A nanobody against a Nonomuraea DUF2283 domain-containing protein

The target was a DUF2283 domain-containing protein from Nonomuraea, and the binder a nanobody of 124 residues.

Target sequence: MSFPRTAGCPSWCAEPHQEPGRPHFANLDLVEHLDDSDCLVEVNVQQFDGRGVVLVLFTDRDGEISRVEMSQEAAGVVGYILREFDRRGAKEFGHLLFEAAQLLEVTQ

Starting nanobody: QVQLQESGGGLVQAGGSLRLSCTVSGRNFYSVAMGWFRQAAGKGREFVAAMHWAEGYTYHTDSVKGRFTISKDSAKNTMYLQMNSLKPEDTAVYYCAHTRGPWRNIRGGKGDNWGQGTQVTVSS

Folding the sequences together gives this model.
Amino acid sequence: MSFPRTAGCPSWCAEPHQEPGRPHFANLDLVEHLDDSDCLVEVNVQQFDGRGVVLVLFTDRDGEISRVEMSQEAAGVVGYILREFDRRGAKEFGHLLFEAAQLLEVTQ
Amino acid sequence: QVQLQESGGGLVQAGGSLRLSCTVSGRNFYSVAMGWFRQAAGKGREFVAAMHWAEGYTYHTDSVKGRFTISKDSAKNTMYLQMNSLKPEDTAVYYCAHTRGPWRNIRGGKGDNWGQGTQVTVSS
């Protein structure tokens, strides 16, 4: 069961918009096969005022979160490249980046 | 491996306030989303509020919106529920949960790990 959606949201949006001015947002998934199981990589999509970004959130061993914004184009290119690697973590990350870029492309 | 511990429950008069805490520990304990649920005696467990951990997006069910506020302290790996203007119908055991799955599904009770619960009793 997903959160209620507001009229006009992209189909992928999971931000409930209980407050005005919130960007559209969706968490796609975590990258599960990292070399360091104590770290997390999360791939998300965000769109505000028609402009979308792919958000990559890195959580280190100390719980510190680093936020990297990628353009739709950059995420698509990097995702395409990483999908070709024969390494599960890199391949999974690549698929998520590419999926994020495609979601933004379709809704823009 | 993930462990959640609630605290801060107690007895309070109607109109009063209480703050619940949920501390997360263990290996791979970082969450995509965390949420609060409650279960009144003789009733099913119901969703109260949730937040996306990294970005801080929140959602509150209608019955508590404006009265309860979910928040976090990332340095302590602790989620809070500030409960104001308490009513007798808020009496319940409150549970916290977390997920490493999609944040949009936390409302459906799809938490990966759950706390033991803390009792909140609101007297009239």

Residues are numbered sequentially along each chain, not by an antibody scheme. All structures and effects on binding described here were computed, and none was measured in a laboratory.

The starting design lay across the target's strands and adjoining loops. In CDR1, Tyr30 rested on target Leu40 and Thr59, and Val32 on target Asn27, Leu30 and Glu42. In CDR2, His52, Glu55 and Tyr57 gathered around target Phe25 and made polar links to target Glu42, Arg67 and Gln46, respectively. Nearby, binder Ala54 met target Leu57 and Ile65, while binder Tyr59 lay toward the target's N-terminal end. CDR3 contributed Arg100, Trp103, Arg104 and Arg107.

1. Tyr59→His in CDR2 was expected to hurt binding. The tyrosine had lain against target Phe3, Pro4, Pro16 and Gln18, whereas the variant could not be placed reliably. Histidine's smaller, more polar ring may have been a poorer cover for this largely nonpolar patch.

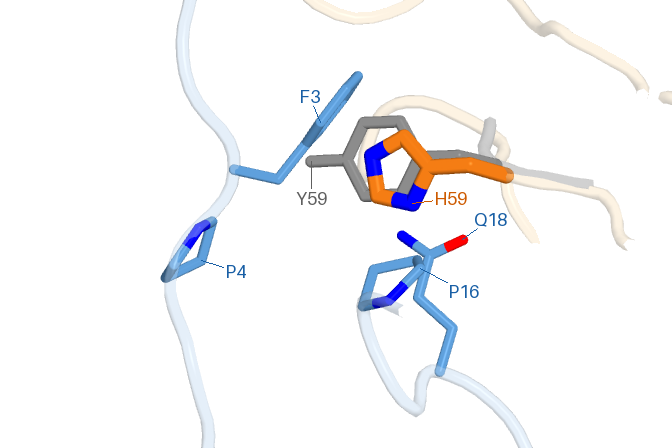
Tyr59→His beside target Phe3, Pro4, Pro16 and Gln18, with the old side chain gray, the new one orange and target residues blue. The close-ups each come from a single predicted structure, whose polar contacts are dashed; a bond that most other predictions lack is treated as absent in the text.

2. Glu55→Ala + Tyr59→Pro + Arg107→Phe was predicted to be damaging, and its binding position was uncertain. The mutations removed Glu55's salt bridge to target Arg67, the Tyr59 ring, and an arginine that had leaned on target Phe3. Their effects could not be separated, and the starting design remained the best so far.

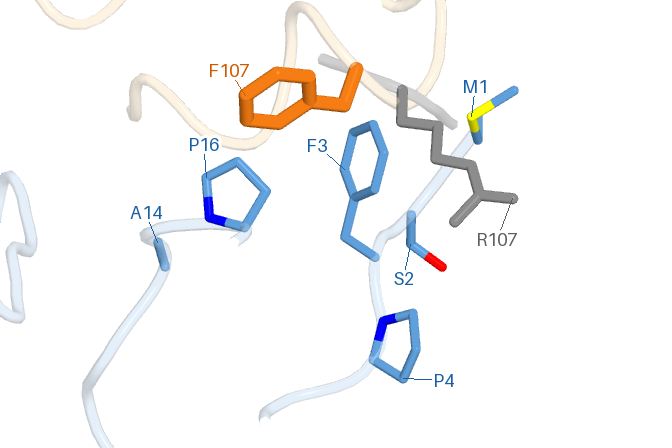
Arg107→Phe near target Phe3, Pro4, Ala14 and Pro16.

3. Trp103→Phe in CDR3 was predicted to be advantageous and was carried forward. Phenylalanine gave up tryptophan's contacts with target Phe3 and Pro16 and its hydrogen bond to the backbone of target Ala14. It kept the main-chain bond to target Asn27 and now packed against that residue. Binder Tyr30 and Arg100 traded some packing for hydrogen bonds to the backbone of target Asp62 and Ser37, respectively, so the smaller ring may have let the nanobody settle differently.

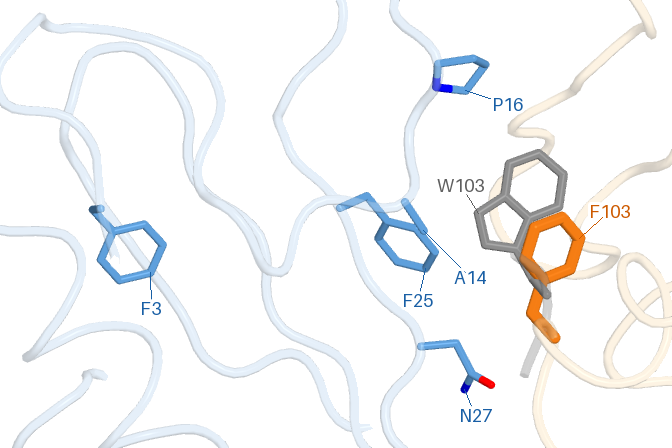
Trp103→Phe among target Phe3, Ala14, Pro16, Phe25 and Asn27.

4. With Ala54→Ile in CDR2, the design was expected to be a much weaker binder. Alanine had sat against target Ile65, and no dependable arrangement emerged with isoleucine. Although a hydrophobic neighbour suits isoleucine chemically, there was probably too little room for its branched side chain.

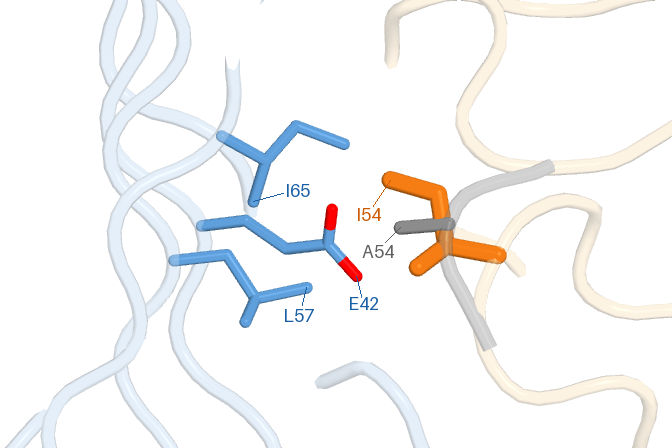
Ala54→Ile near target Glu42, Leu57 and Ile65.

5. Tyr30→Gly in CDR1 was expected to help, and it joined Phe103 in the best design so far. Tyrosine had contacted target Thr59, Asp62 and Gly63, with a hydrogen bond to the Asp62 backbone; glycine only grazed target Leu40, Thr59 and Gly63. Binder Glu55 gained a hydrogen bond to target Gln46. Less bulk or a more flexible loop may have improved the overall fit.

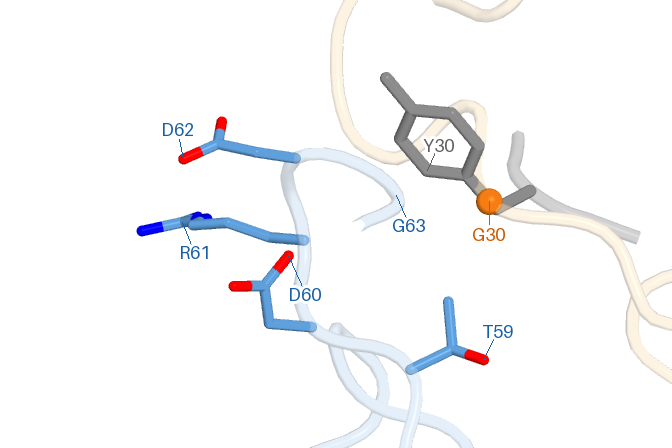
Tyr30→Gly beside the target segment from Thr59 to Gly63.

6. Arg104→Ala in CDR3 was predicted to be damaging. By this stage the arginine formed a salt bridge with target Asp29 and a hydrogen bond to the backbone of target Leu28. Alanine made no lasting contact, and Glu55's bond to target Gln46 also disappeared. The long, positive side chain appeared well matched to this acidic spot.

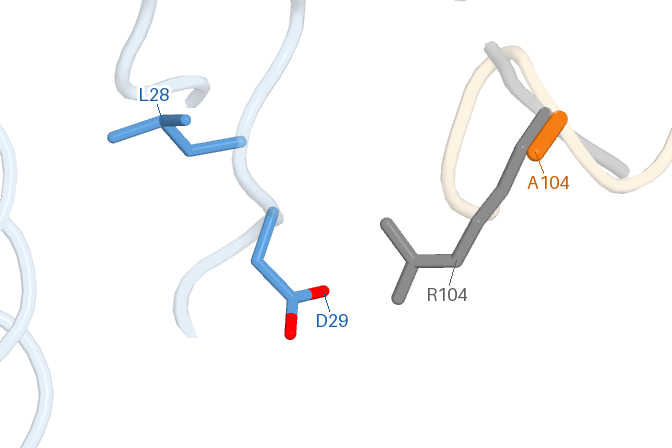
Arg104→Ala beside target Leu28 and Asp29.

7. Phe103→Tyr was predicted to be tolerated, with no clear gain. Tyrosine preserved the packing and main-chain bond at target Asn27 and also reached target Phe3. Some extra CDR2 packing appeared as well, but these additions seemed to count for little, and phenylalanine stayed.

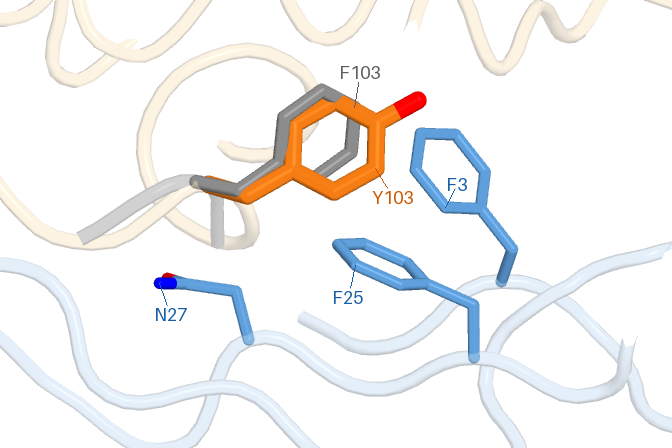
Phe103→Tyr with target Phe3, Phe25 and Asn27.

8. Asn28→Thr + Gly30→Tyr + Gly111→Ala was expected to hurt binding greatly. Asn28 had hydrogen-bonded to target Asp38, whereas threonine lay against target Asp62. The restored Tyr30 bonded to the Asp38 backbone, binder Arg100 lost its own bond there, and Glu55 lost its bond to target Gln46. Position 111 stayed clear of the target. The result agreed with round 5 but could not be pinned on tyrosine alone.

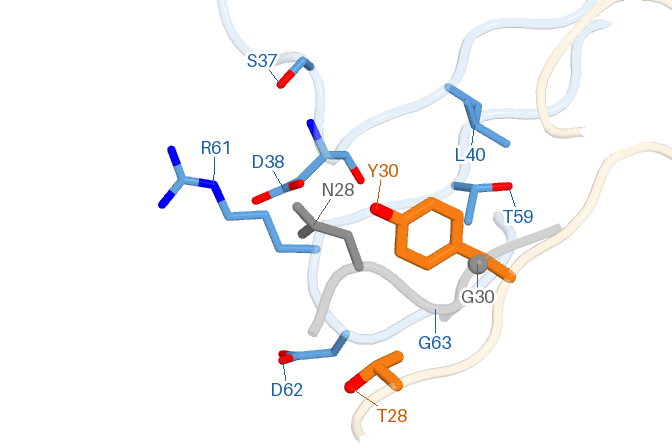
Gly30→Tyr and Asn28→Thr near target Asp38, Leu40, Thr59 and Asp62.

9. Pro102→Leu in CDR3 was predicted to be highly damaging. Proline had rested on target Asp29 and Leu30; leucine touched target Asn27 and Asp29 instead. Binder Arg104 lost both its salt bridge and its hydrogen bond, suggesting that proline's rigid ring had held the loop in a shape that presented the arginine.

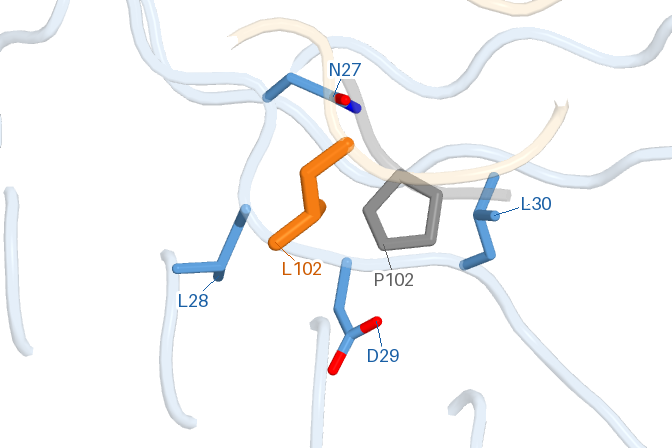
Pro102→Leu along the target strand from Asn27 to Leu30.

10. Phe29→Tyr + Tyr59→Glu + Arg100→Phe was expected to give a far weaker binder. Tyr29 exchanged a contact with target Asp62 for contacts with target Asp38, Leu40, Asp60 and Arg61. Glu59 lost tyrosine's hold on target Pro16. Phe100 still met target Leu40 but lacked arginine's bonds to the backbone of target Ser37 and Asp38, and binder Asn28 also left Asp38. The new CDR1 contacts apparently did not compensate, though no single cause was isolated.

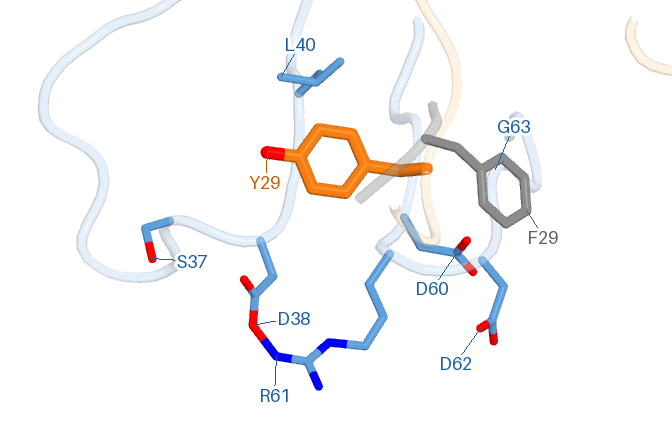
Phe29→Tyr near target Asp38, Leu40, Asp60, Arg61 and Asp62.

11. Arg100→Gln in CDR3 was expected to leave binding about the same, and arginine was retained. Glutamine kept the packing against target Leu40 without the hydrogen bonds to the backbone of target Ser37 and Asp38. Neither those bonds nor the positive charge therefore seemed essential.

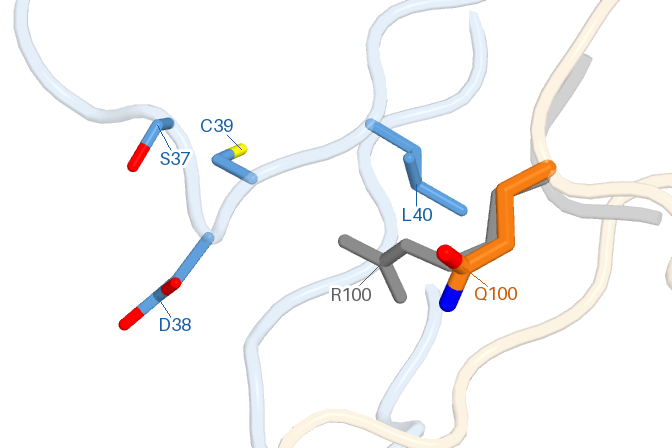
Arg100→Gln beside target Ser37, Asp38, Cys39 and Leu40.

12. Gly101→Arg in CDR3 was expected to hurt severely. Glycine had just brushed target Leu30, and the variant had no well-defined position on the target. A long side chain may have crowded that leucine, or the loop may have needed backbone angles that glycine adopts most easily.

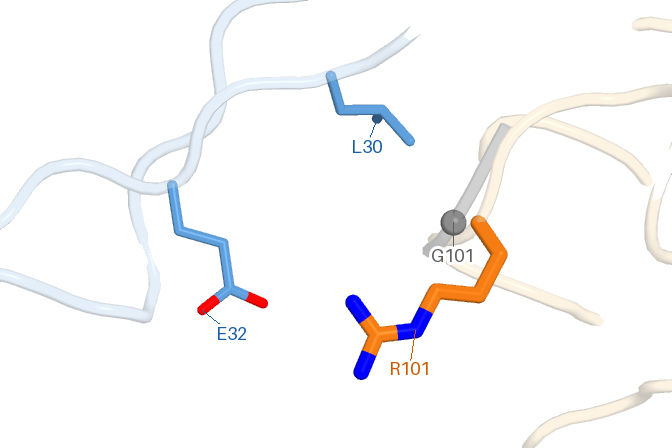
Gly101→Arg near target Leu30 and Glu32.

13. Phe29→Arg in CDR1 was predicted to be tolerated but offered no advantage, so it was not kept. Phenylalanine had lain against target Asp62, while arginine only skimmed target Arg61 and Asp62 and formed no salt bridge. An aromatic ring appeared dispensable here.

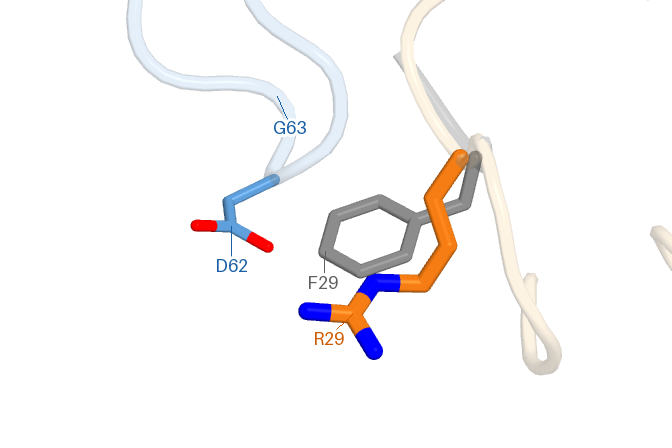
Phe29→Arg beside target Asp62 and Gly63.

14. Arg27→Glu + Tyr57→Pro + Pro102→Asn was predicted to be very damaging, and the complex could not be modelled with confidence. Binder Arg27 had been close to the like charge of target Arg61, so reversing it was chemically plausible. Any benefit may have been overwhelmed by removing Tyr57 from target Phe25 and Pro102 from target Asp29 and Leu30.

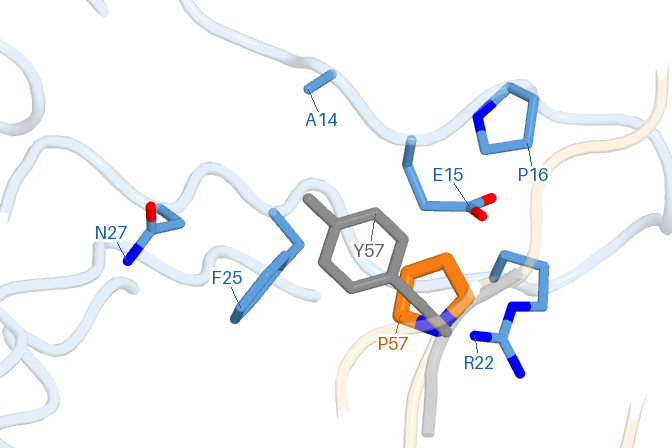
Tyr57→Pro, laid onto the earlier design's pose, near target Glu15, Pro16, Arg22 and Phe25.

15. Phe29→Arg + Ala54→Val + Tyr59→Leu was expected to be a much weaker binder. The original residues had touched target Asp62, Ile65 and Pro16, respectively, but the new contacts were too uncertain to interpret. Since Arg29 alone had been tolerated, the likelier causes were branching at position 54, loss of the ring at 59, or both.

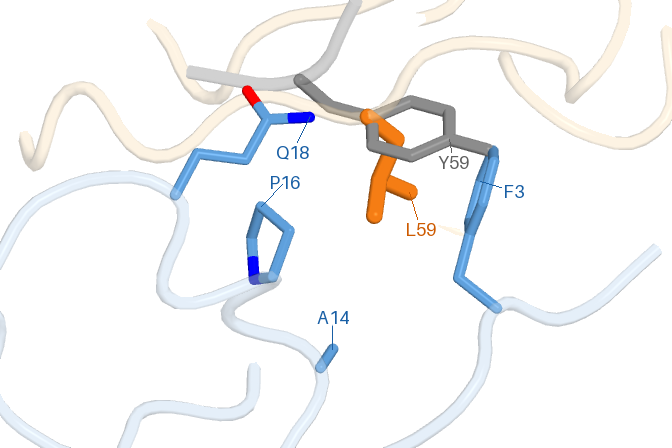
Tyr59→Leu near target Phe3, Ala14, Pro16 and Gln18.

16. Phe29→Leu + Gly30→Phe + Tyr57→Arg was expected to hurt badly, and no trustworthy placement was found. The mutations altered the contact with target Asp62, returned a ring to position 30 and removed the tyrosine lying on target Phe25. Either of the latter two could have been responsible, but neither was tested alone.

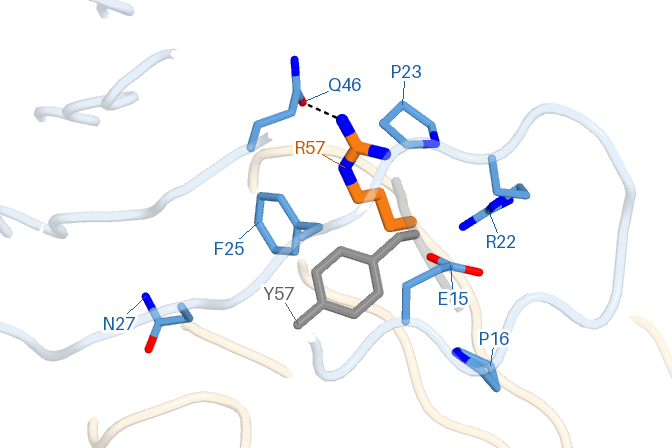
Tyr57→Arg among target Glu15, Pro23, Phe25, Asn27 and Gln46.

17. Gly101→Met was predicted to be strongly damaging. As with arginine, glycine's light touch on target Leu30 gave way to an unresolved complex. Because methionine is uncharged and normally packs well with leucine, the shared result pointed to limited space or backbone shape more than to charge.

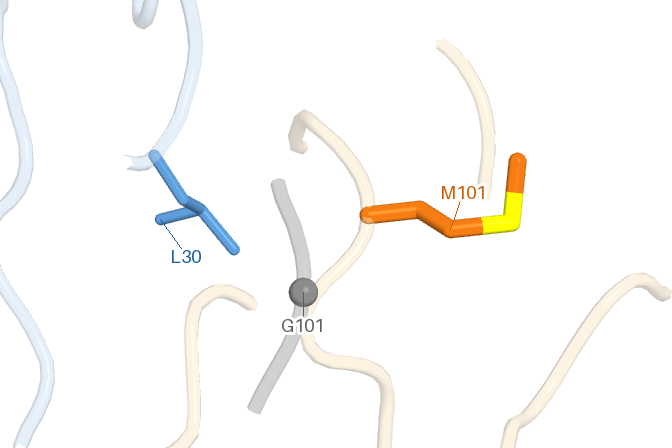
Gly101→Met beside target Leu30.

18. Phe29→Pro + Phe103→Met + Gly108→Glu was expected to give a stronger binder, and all three mutations were kept. Pro29 still rested on target Asp62, Met103 preserved the packing and main-chain bond at target Asn27, and position 108 remained without a steady contact. Binder Tyr57 gained packing against target Pro23, while framework Lys65 left target Gln18. These small shifts did not explain the gain, and no one mutation could be credited.

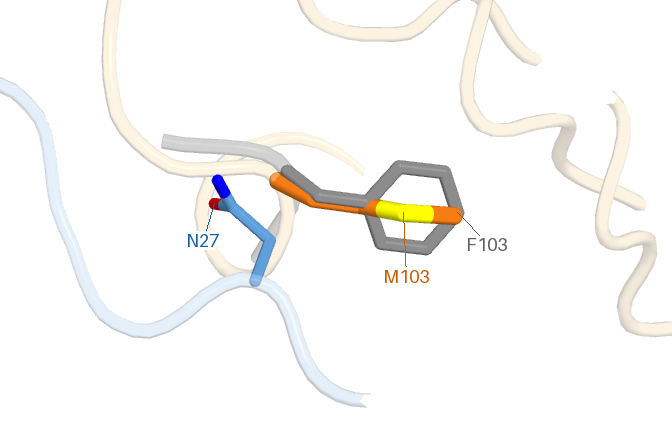
Phe103→Met beside target Asn27.

The best design overall came from round 18 and carried Phe29→Pro + Tyr30→Gly + Trp103→Met + Gly108→Glu relative to the start. It was predicted to bind far better than the starting nanobody, with a confidently modelled interface.

Final nanobody: QVQLQESGGGLVQAGGSLRLSCTVSGRNPGSVAMGWFRQAAGKGREFVAAMHWAEGYTYHTDSVKGRFTISKDSAKNTMYLQMNSLKPEDTAVYYCAHTRGPMRNIREGKGDNWGQGTQVTVSS

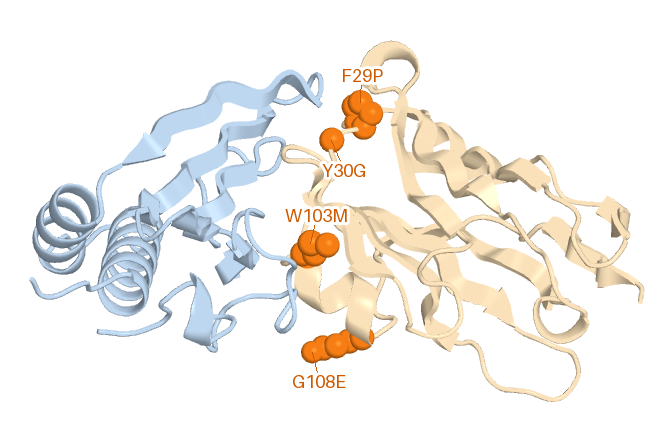
The whole final complex, with the target pale blue, the binder pale orange and side chains that differ from the start shown as orange spheres.

Against this target, the predictions favored a CDR3 fitted closely to the strand from Asn27 to Leu30. On the binder, that meant glycine at 101, proline at 102 and arginine at 104 to pair with target Asp29. Position 103 bonded through its main chain to target Asn27 and accepted phenylalanine, tyrosine or, alongside other mutations, methionine, all smaller than tryptophan. Position 100 accepted arginine or glutamine against target Leu40.

In CDR2, the predictions favored a small alanine at 54 against target Ile65 and tyrosine at 59. His52, Glu55 and Tyr57 surrounded target Phe25 and supplied polar partners for target Glu42, Gln46 and Arg67, although their individual worth was never isolated. In CDR1, glycine was preferred to tyrosine at 30 and position 29 was permissive, while Asn28 bonded to target Asp38 and Val32 met target Leu30 and Glu42.

The changes to avoid, by these predictions, were added bulk at binder positions 30, 54 and 101 and the loss of Tyr59, Pro102 or Arg104. Room for the loops to settle appeared to matter more than additional contacts.